Researcher: The target is a DUF1311 domain-containing protein from Rhodobacterales, and the binder is a nanobody.

Target sequence: MKGLWAVLLLIVPMPAVAQEWDCTDFAALPQQGINACLAEEYARVDAELNAVYQSVLADAQGAMPDLIRTAQRAWIPFRDAACEAEAEFMRGAPAEAALRLSCLIRLTETRTDELGYLDHGE

Starting design: EVQLVESGGGLVQPGGSLRLSCAASGSIFNLLPKAWYRQAPGKGRELVAGITTTGTTNYADSVKGRFTISRDNAKNTLYLQMNSLRPEDTAVYYCAFSFLPLSDDSRHAYWGQGTLVTVSS

Folding the sequences together gives this model.
Amino acid sequence: MKGLWAVLLLIVPMPAVAQEWDCTDFAALPQQGINACLAEEYARVDAELNAVYQSVLADAQGAMPDLIRTAQRAWIPFRDAACEAEAEFMRGAPAEAALRLSCLIRLTETRTDELGYLDHGE
Amino acid sequence: EVQLVESGGGLVQPGGSLRLSCAASGSIFNLLPKAWYRQAPGKGRELVAGITTTGTTNYADSVKGRFTISRDNAKNTLYLQMNSLRPEDTAVYYCAFSFLPLSDDSRHAYWGQGTLVTVSS
């Protein structure tokens, strides 16, 4: 009646080294790294827009929720089309995605500010 | 690929003026925020002046009223007019372009090789 603690060394297979980019120094990155870091920044900026949008909707009364939803539904395809036009300057080059993401980040931050302005409902 | 070439540096006496230029590849010049940075010997790189794609400018407190950032979109050229120069303005000056809005954050993707400005009597 003696439990031998077998130390189970789980051989955890080391995953292939995931490519993690240092997003604090874009000048040291290849274009793939710049694009990856911009995609992360866009995800953060998009999440902030969605948080502000939900907060503004929650506070809105009367006709405002439907007006805000209608404006946002129209803004999304505008954003995508506008950023596609900017990305065209580098079509077929690795920097095409960086231009698209730069535009997406800019328009999304601007939209977040504009929605925050509407947070003065009555 | 974006290439940036600075020019206009040199030796100048205190109180003098210099105009720096940064020539850029034309395909993306109008689409990216632009800035001038400087690095004094033994110090970190610091933002001097920035300009957004819409023409909004910002300046470090140490250069406000003396330096002016400007651009010529038709020539794909960024400028820094430096007036009333002081010995503490001595540094290598770099132009930089960013995919992100301008900030003190050094996430600029494209940098020139720099032009030396020396302010000495």

How does it sit?

Modeller: All structures and binding effects here are computed; none is measured. Numbering runs sequentially along each chain. In CDR3, Phe99 nestles among target Ile34, Leu38, Ala98, Leu99 and Ser102, with a backbone hydrogen bond to that serine. Binder Leu100 rests against target Phe26, Leu38, Glu41 and Ile105, and binder Arg107 forms a salt bridge with that glutamate. In CDR1, Ile28 meets target Met90, while binder Leu31 covers target Phe89 and Leu99.

Researcher: What does p.Leu100Ala + p.Arg107Val do?

Modeller: It comes out behind in the prediction, with no reliable placement on the target. Alanine shortens a hydrophobic contact and valine cannot form the salt bridge, so either loss could matter.

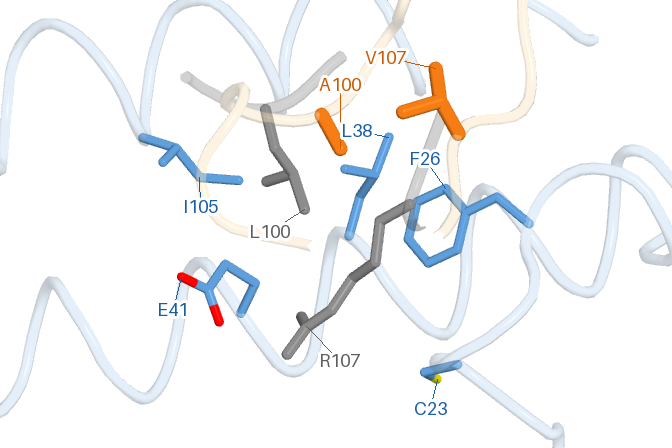
Changes p.Leu100Ala + p.Arg107Val near target Phe26, Leu38, Glu41 and Ile105, with old side chains gray, new ones orange and target residues blue. These views use one predicted model apiece and draw its polar contacts as dashes; a bond that most other predictions lack is treated as absent in the text.

Researcher: And p.Leu32Ile + p.Ala109Ile?

Modeller: This variant is predicted to bind more weakly, and its position is uncertain. Binder Leu32 only grazes target Leu99 and Ser102, as binder Ala109 does target Phe26, Ala27 and Ile34. Isoleucine's branching near the backbone may fit poorly at either site.

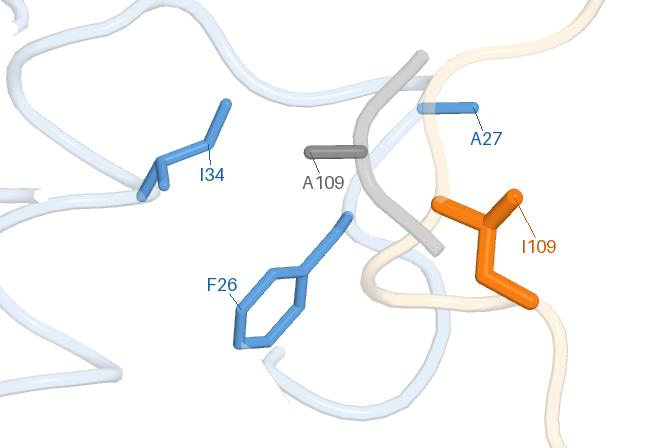
Change p.Ala109Ile, overlaid on the parent pose, near target Phe26, Ala27 and Ile34.

Researcher: What about p.Leu100Ile + p.Pro101Ala + p.Ser106Thr in CDR3?

Modeller: Predicted binding is essentially unchanged, so the parent sequence stays. Binder Ile100 keeps target Leu38, Glu41 and Ile105, while binder Phe99 takes over contact with target Phe26. The other two positions give up only faint contacts. A similar hydrophobic side chain seems tolerated at 100.

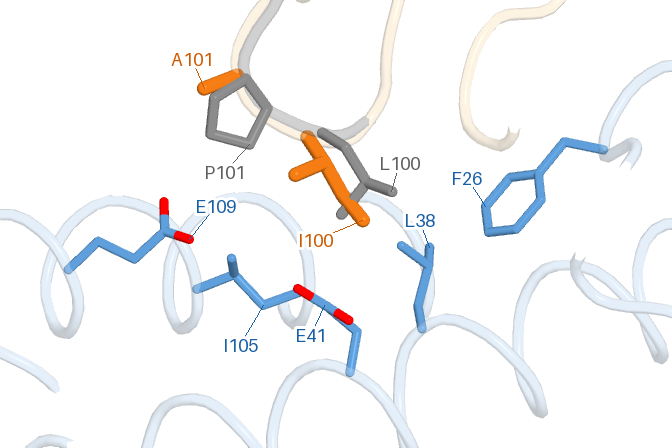
Changes p.Leu100Ile + p.Pro101Ala near target Phe26, Leu38, Glu41, Ile105 and Glu109.

Researcher: How does p.Asn30Ser + p.Leu31Phe + p.Phe99Tyr fare?

Modeller: The modelled interface improves, and this becomes the parent sequence. Binder Phe31 adds target Met90 to the Phe89 and Leu99 that leucine reaches, plausibly because a ring covers more of this nonpolar patch. Binder Tyr99 keeps the hydrogen bond and most of phenylalanine's contacts, except target Leu99. Binder position 30 has no lasting contact either way. No single change can take the credit.

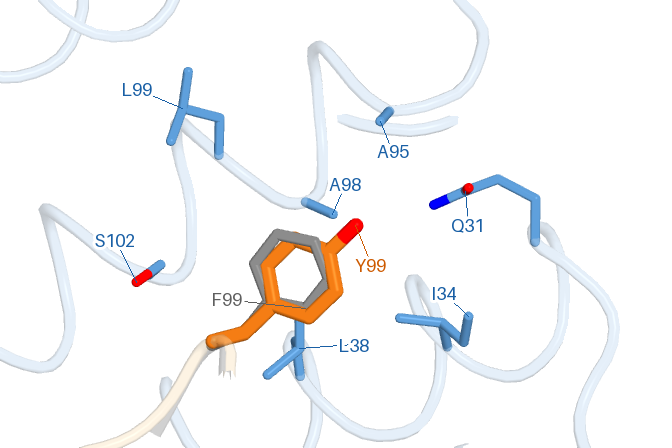
Change p.Phe99Tyr among target Gln31, Ile34, Leu38, Ala95, Ala98, Leu99 and Ser102.

Researcher: What happens with p.Pro33Asn + p.Thr56Ser?

Modeller: The pair is expected to enhance affinity and is carried forward. Neither position, in CDR1 and CDR2 respectively, holds the target before or after, so any effect is probably indirect. Binder His108 gains contacts with target Cys23 and Cys37, while binder Tyr99 trades target Ile34 and its hydrogen bond for target Leu99.

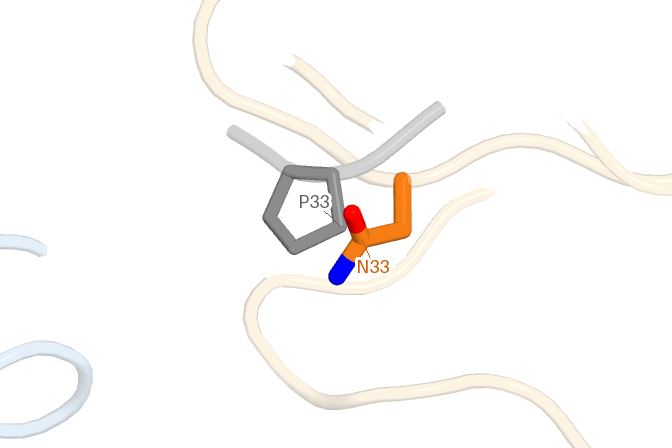
Change p.Pro33Asn, with no target residue close enough to draw.

Researcher: Where does p.Ser27Glu + p.Arg107Glu + p.Ala109Leu land?

Modeller: Far behind in the prediction. Binder position 27 still just brushes target Met90. Binder Glu107 loosens arginine's contact with target Thr24, and binder Leu109 loses alanine's backbone hydrogen bond to target Phe26. Binder Trp111 also releases target Asp25. Added negative charge may be unwelcome near that aspartate, though leucine's bulk could also contribute.

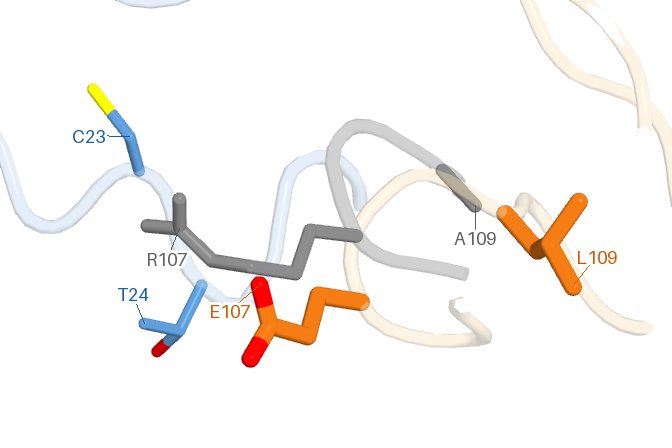
Changes p.Arg107Glu + p.Ala109Leu near target Cys23 and Thr24.

Researcher: And p.His108Tyr alone?

Modeller: It is predicted to bind more tightly and becomes the parent sequence. Histidine bonds to the backbone of target Cys23 and lies against target Phe26, Cys37 and Glu41, whereas tyrosine only skims target Phe26 and Ala27. But the nanobody shifts: its Tyr99 regains target Ile34 and the bond to target Ser102, and its Ile28 reaches target Leu99. The benefit may lie in that reseating.

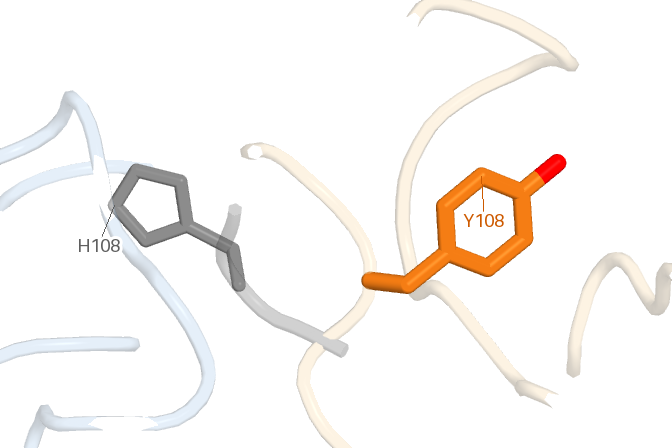
Change p.His108Tyr, with the old binder overlaid on the new pose and no target residue close enough to draw.

Researcher: What of p.Phe31Leu + p.Thr54Asp?

Modeller: The modelled interface deteriorates. Binder Leu31 keeps target Phe89 and Leu99 but swaps target Glu86 for Met90, and binder Asp54 loses threonine's faint contact with target Arg106. The pose moves, costing binder Tyr99 its hydrogen bond and target Ile34. The ring at 31 may help hold the pose, although aspartate could be responsible.

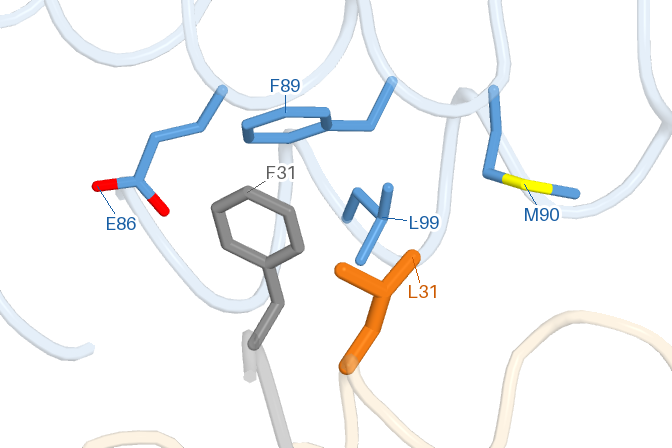
Change p.Phe31Leu near target Glu86, Phe89, Met90 and Leu99.

Researcher: How about p.Phe31Leu + p.Tyr99Asn + p.Pro101Asp?

Modeller: That is expected to reduce affinity sharply, and no dependable pose emerges. Both rings facing the target's hydrophobic surface go, and a charge replaces a proline that grazes target Glu109. Lost packing and repulsion are both plausible.

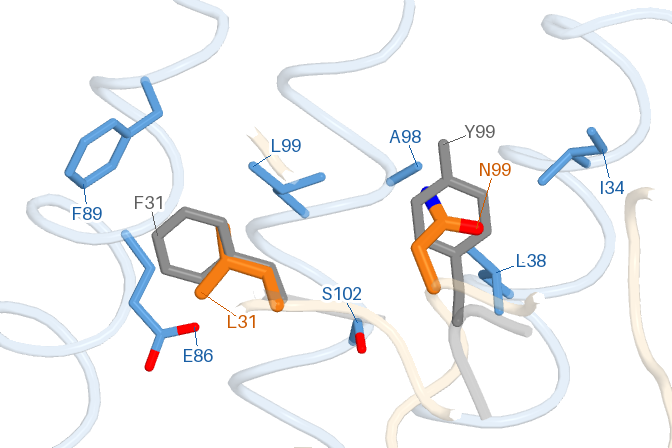
Changes p.Phe31Leu + p.Tyr99Asn, overlaid on the parent pose, near target Ile34, Leu38, Phe89 and Leu99.

Researcher: What does p.Pro101Ser + p.Leu102Thr give?

Modeller: A variant that comes out ahead in the prediction and is the new parent sequence. Neither new CDR3 residue steadily touches the target: proline's slight contact with target Glu109 disappears, and binder Leu100 lets go of target Phe26. The contacts do not explain the gain; polar residues may simply suit this stretch of loop.

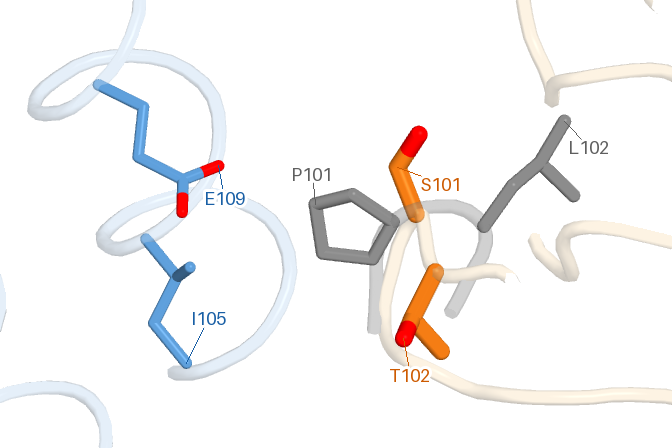
Changes p.Pro101Ser + p.Leu102Thr near target Ile105 and Glu109.

Researcher: And p.Tyr99Arg?

Modeller: It is predicted to bind much more weakly, without a trustworthy pose. Tyrosine lies among target Ile34, Leu38, Ala98 and Leu99, a nonpolar pocket where arginine's charge would probably lack a partner.

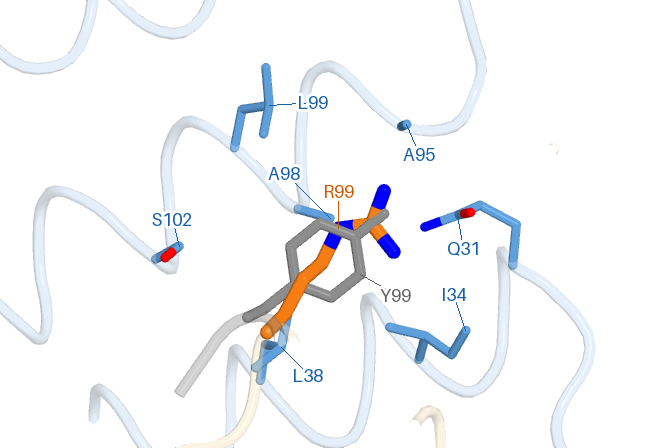
Change p.Tyr99Arg, overlaid on the parent pose, among target Ile34, Leu38, Ala98, Leu99 and Ser102.

Researcher: What follows from p.Phe31Ser + p.Leu100Tyr?

Modeller: The pair is expected to reduce affinity. Binder Ser31 hardly reaches target Phe89 and Leu99, which phenylalanine covers. Binder Tyr100 meets the same target Leu38, Glu41 and Ile105 as leucine, so lost packing at 31 is the likelier cause.

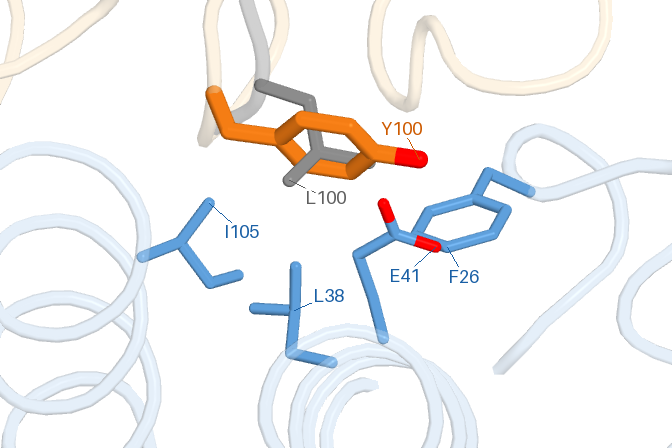
Change p.Leu100Tyr near target Phe26, Leu38, Glu41 and Ile105.

Researcher: How does p.Thr53Gln + p.Tyr99Asn + p.Ala109Leu compare?

Modeller: The modelled interface deteriorates greatly. Binder Asn99 exchanges tyrosine's packing for hydrogen bonds with target Glu86, Leu99, Ser102 and Arg106. Binder Leu109 presses on target Phe26 and Leu38, and binder Gln53 loses threonine's light touch on target Arg106. The pose shifts, drawing binder Leu100 off target Leu38 and Glu41. The polar bonds apparently cannot replace the lost hydrophobic fit.

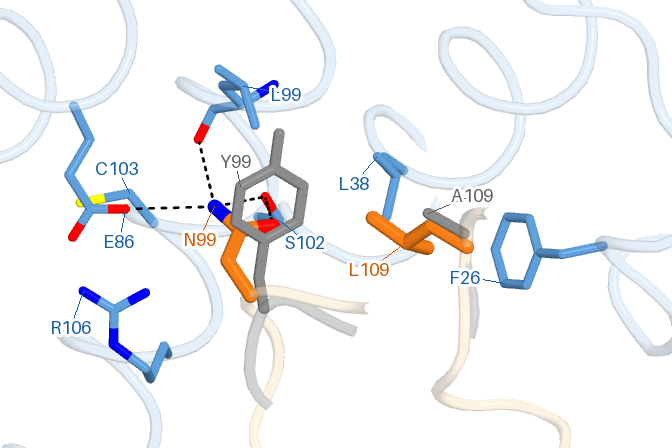
Changes p.Tyr99Asn + p.Ala109Leu, with the old binder overlaid on the new pose, near target Phe26, Leu38, Glu86, Ser102 and Arg106.

Researcher: What about p.Tyr99Trp + p.Arg107Lys + p.Ala109Tyr?

Modeller: It comes out far behind in the prediction. Binder Trp99 keeps the hydrogen bond but exchanges target Ile34 for Ala95, and binder Lys107 lies on target Phe26 as arginine does. Binder Tyr109 fills in against target Phe26, Ala27 and Ile34 and bonds to target Leu29's backbone, while binder Tyr110 loses its bond to target Gln31. The contacts explain little, though the larger rings may crowd the site.

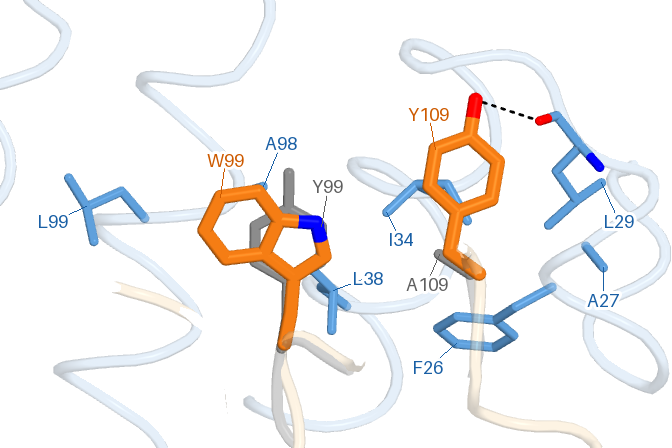
Changes p.Tyr99Trp + p.Ala109Tyr near target Phe26, Ala27, Leu29, Ile34 and Leu38.

Researcher: And p.Tyr99Gly?

Modeller: This change is expected to reduce affinity greatly, and the complex has no settled pose. Glycine retains a backbone for hydrogen bonding but offers nothing to target Ile34, Leu38, Ala98 and Leu99, suggesting that the pocket needs filling.

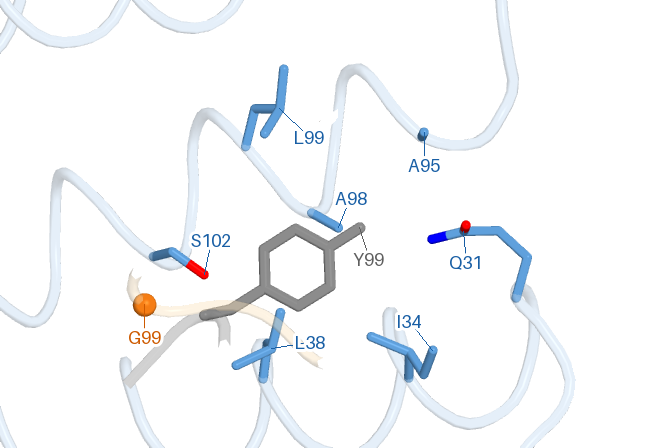
Change p.Tyr99Gly, overlaid on the parent pose, among target Ile34, Leu38, Ala98, Leu99 and Ser102.

Researcher: What does p.Ser106Gly + p.Ala109Gly do?

Modeller: It is predicted to bind more weakly. Binder Gly106 keeps serine's backbone bond to target Phe26, and binder Gly109 loses only alanine's faint contact with target Ile34. With contacts so similar, a floppier CDR3 is a possible explanation.

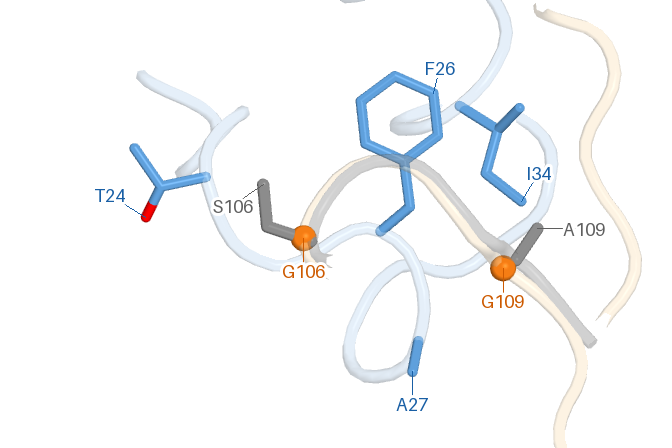
Changes p.Ser106Gly + p.Ala109Gly near target Thr24, Phe26, Ala27 and Ile34.

Researcher: Which design is best overall?

Modeller: The one carrying p.Asn30Ser + p.Leu31Phe + p.Pro33Asn + p.Thr56Ser + p.Phe99Tyr + p.Pro101Ser + p.Leu102Thr + p.His108Tyr. It is predicted to bind far more tightly than the start, with a confidently modelled interface.

Final design: EVQLVESGGGLVQPGGSLRLSCAASGSIFSFLNKAWYRQAPGKGRELVAGITTTGSTNYADSVKGRFTISRDNAKNTLYLQMNSLRPEDTAVYYCAFSYLSTSDDSRYAYWGQGTLVTVSS

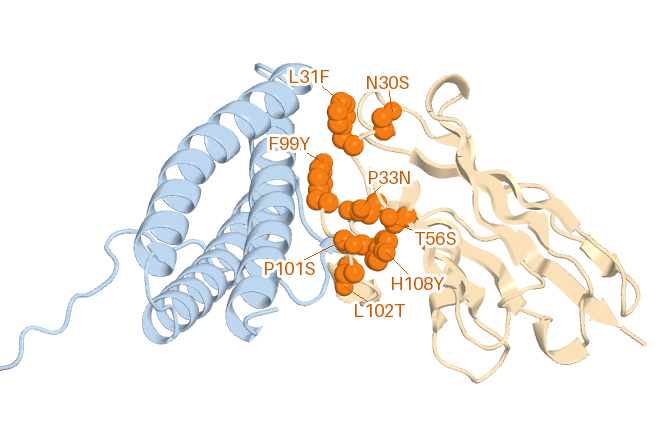
The final complex, with the target pale blue, the binder pale orange and side chains that differ from the start as orange spheres.

Researcher: So what does this target want from a binder?

Modeller: The predictions favor hydrophobic coverage of its helices. Binder position 99 is the clearest anchor, suiting tyrosine or phenylalanine against target Ile34, Leu38, Ala98 and Leu99, with a backbone bond to target Ser102. Binder position 100 suits leucine or isoleucine against target Leu38, Glu41 and Ile105. In CDR1, Ile28 and Phe31 cover target Phe89, Met90 and Leu99. At the edge, binder Ser106's backbone and Arg107 hold target Phe26, and binder Tyr110 bonds to target Gln31. Tyrosine is favored over histidine at binder position 108, despite touching less.

The predictions argue against arginine or glycine at binder position 99. More tentatively, since these changes come in combinations, avoid asparagine there, shrinking Phe31, adding acidic residues to CDR3, or replacing Ala109 with either a bulky residue or glycine.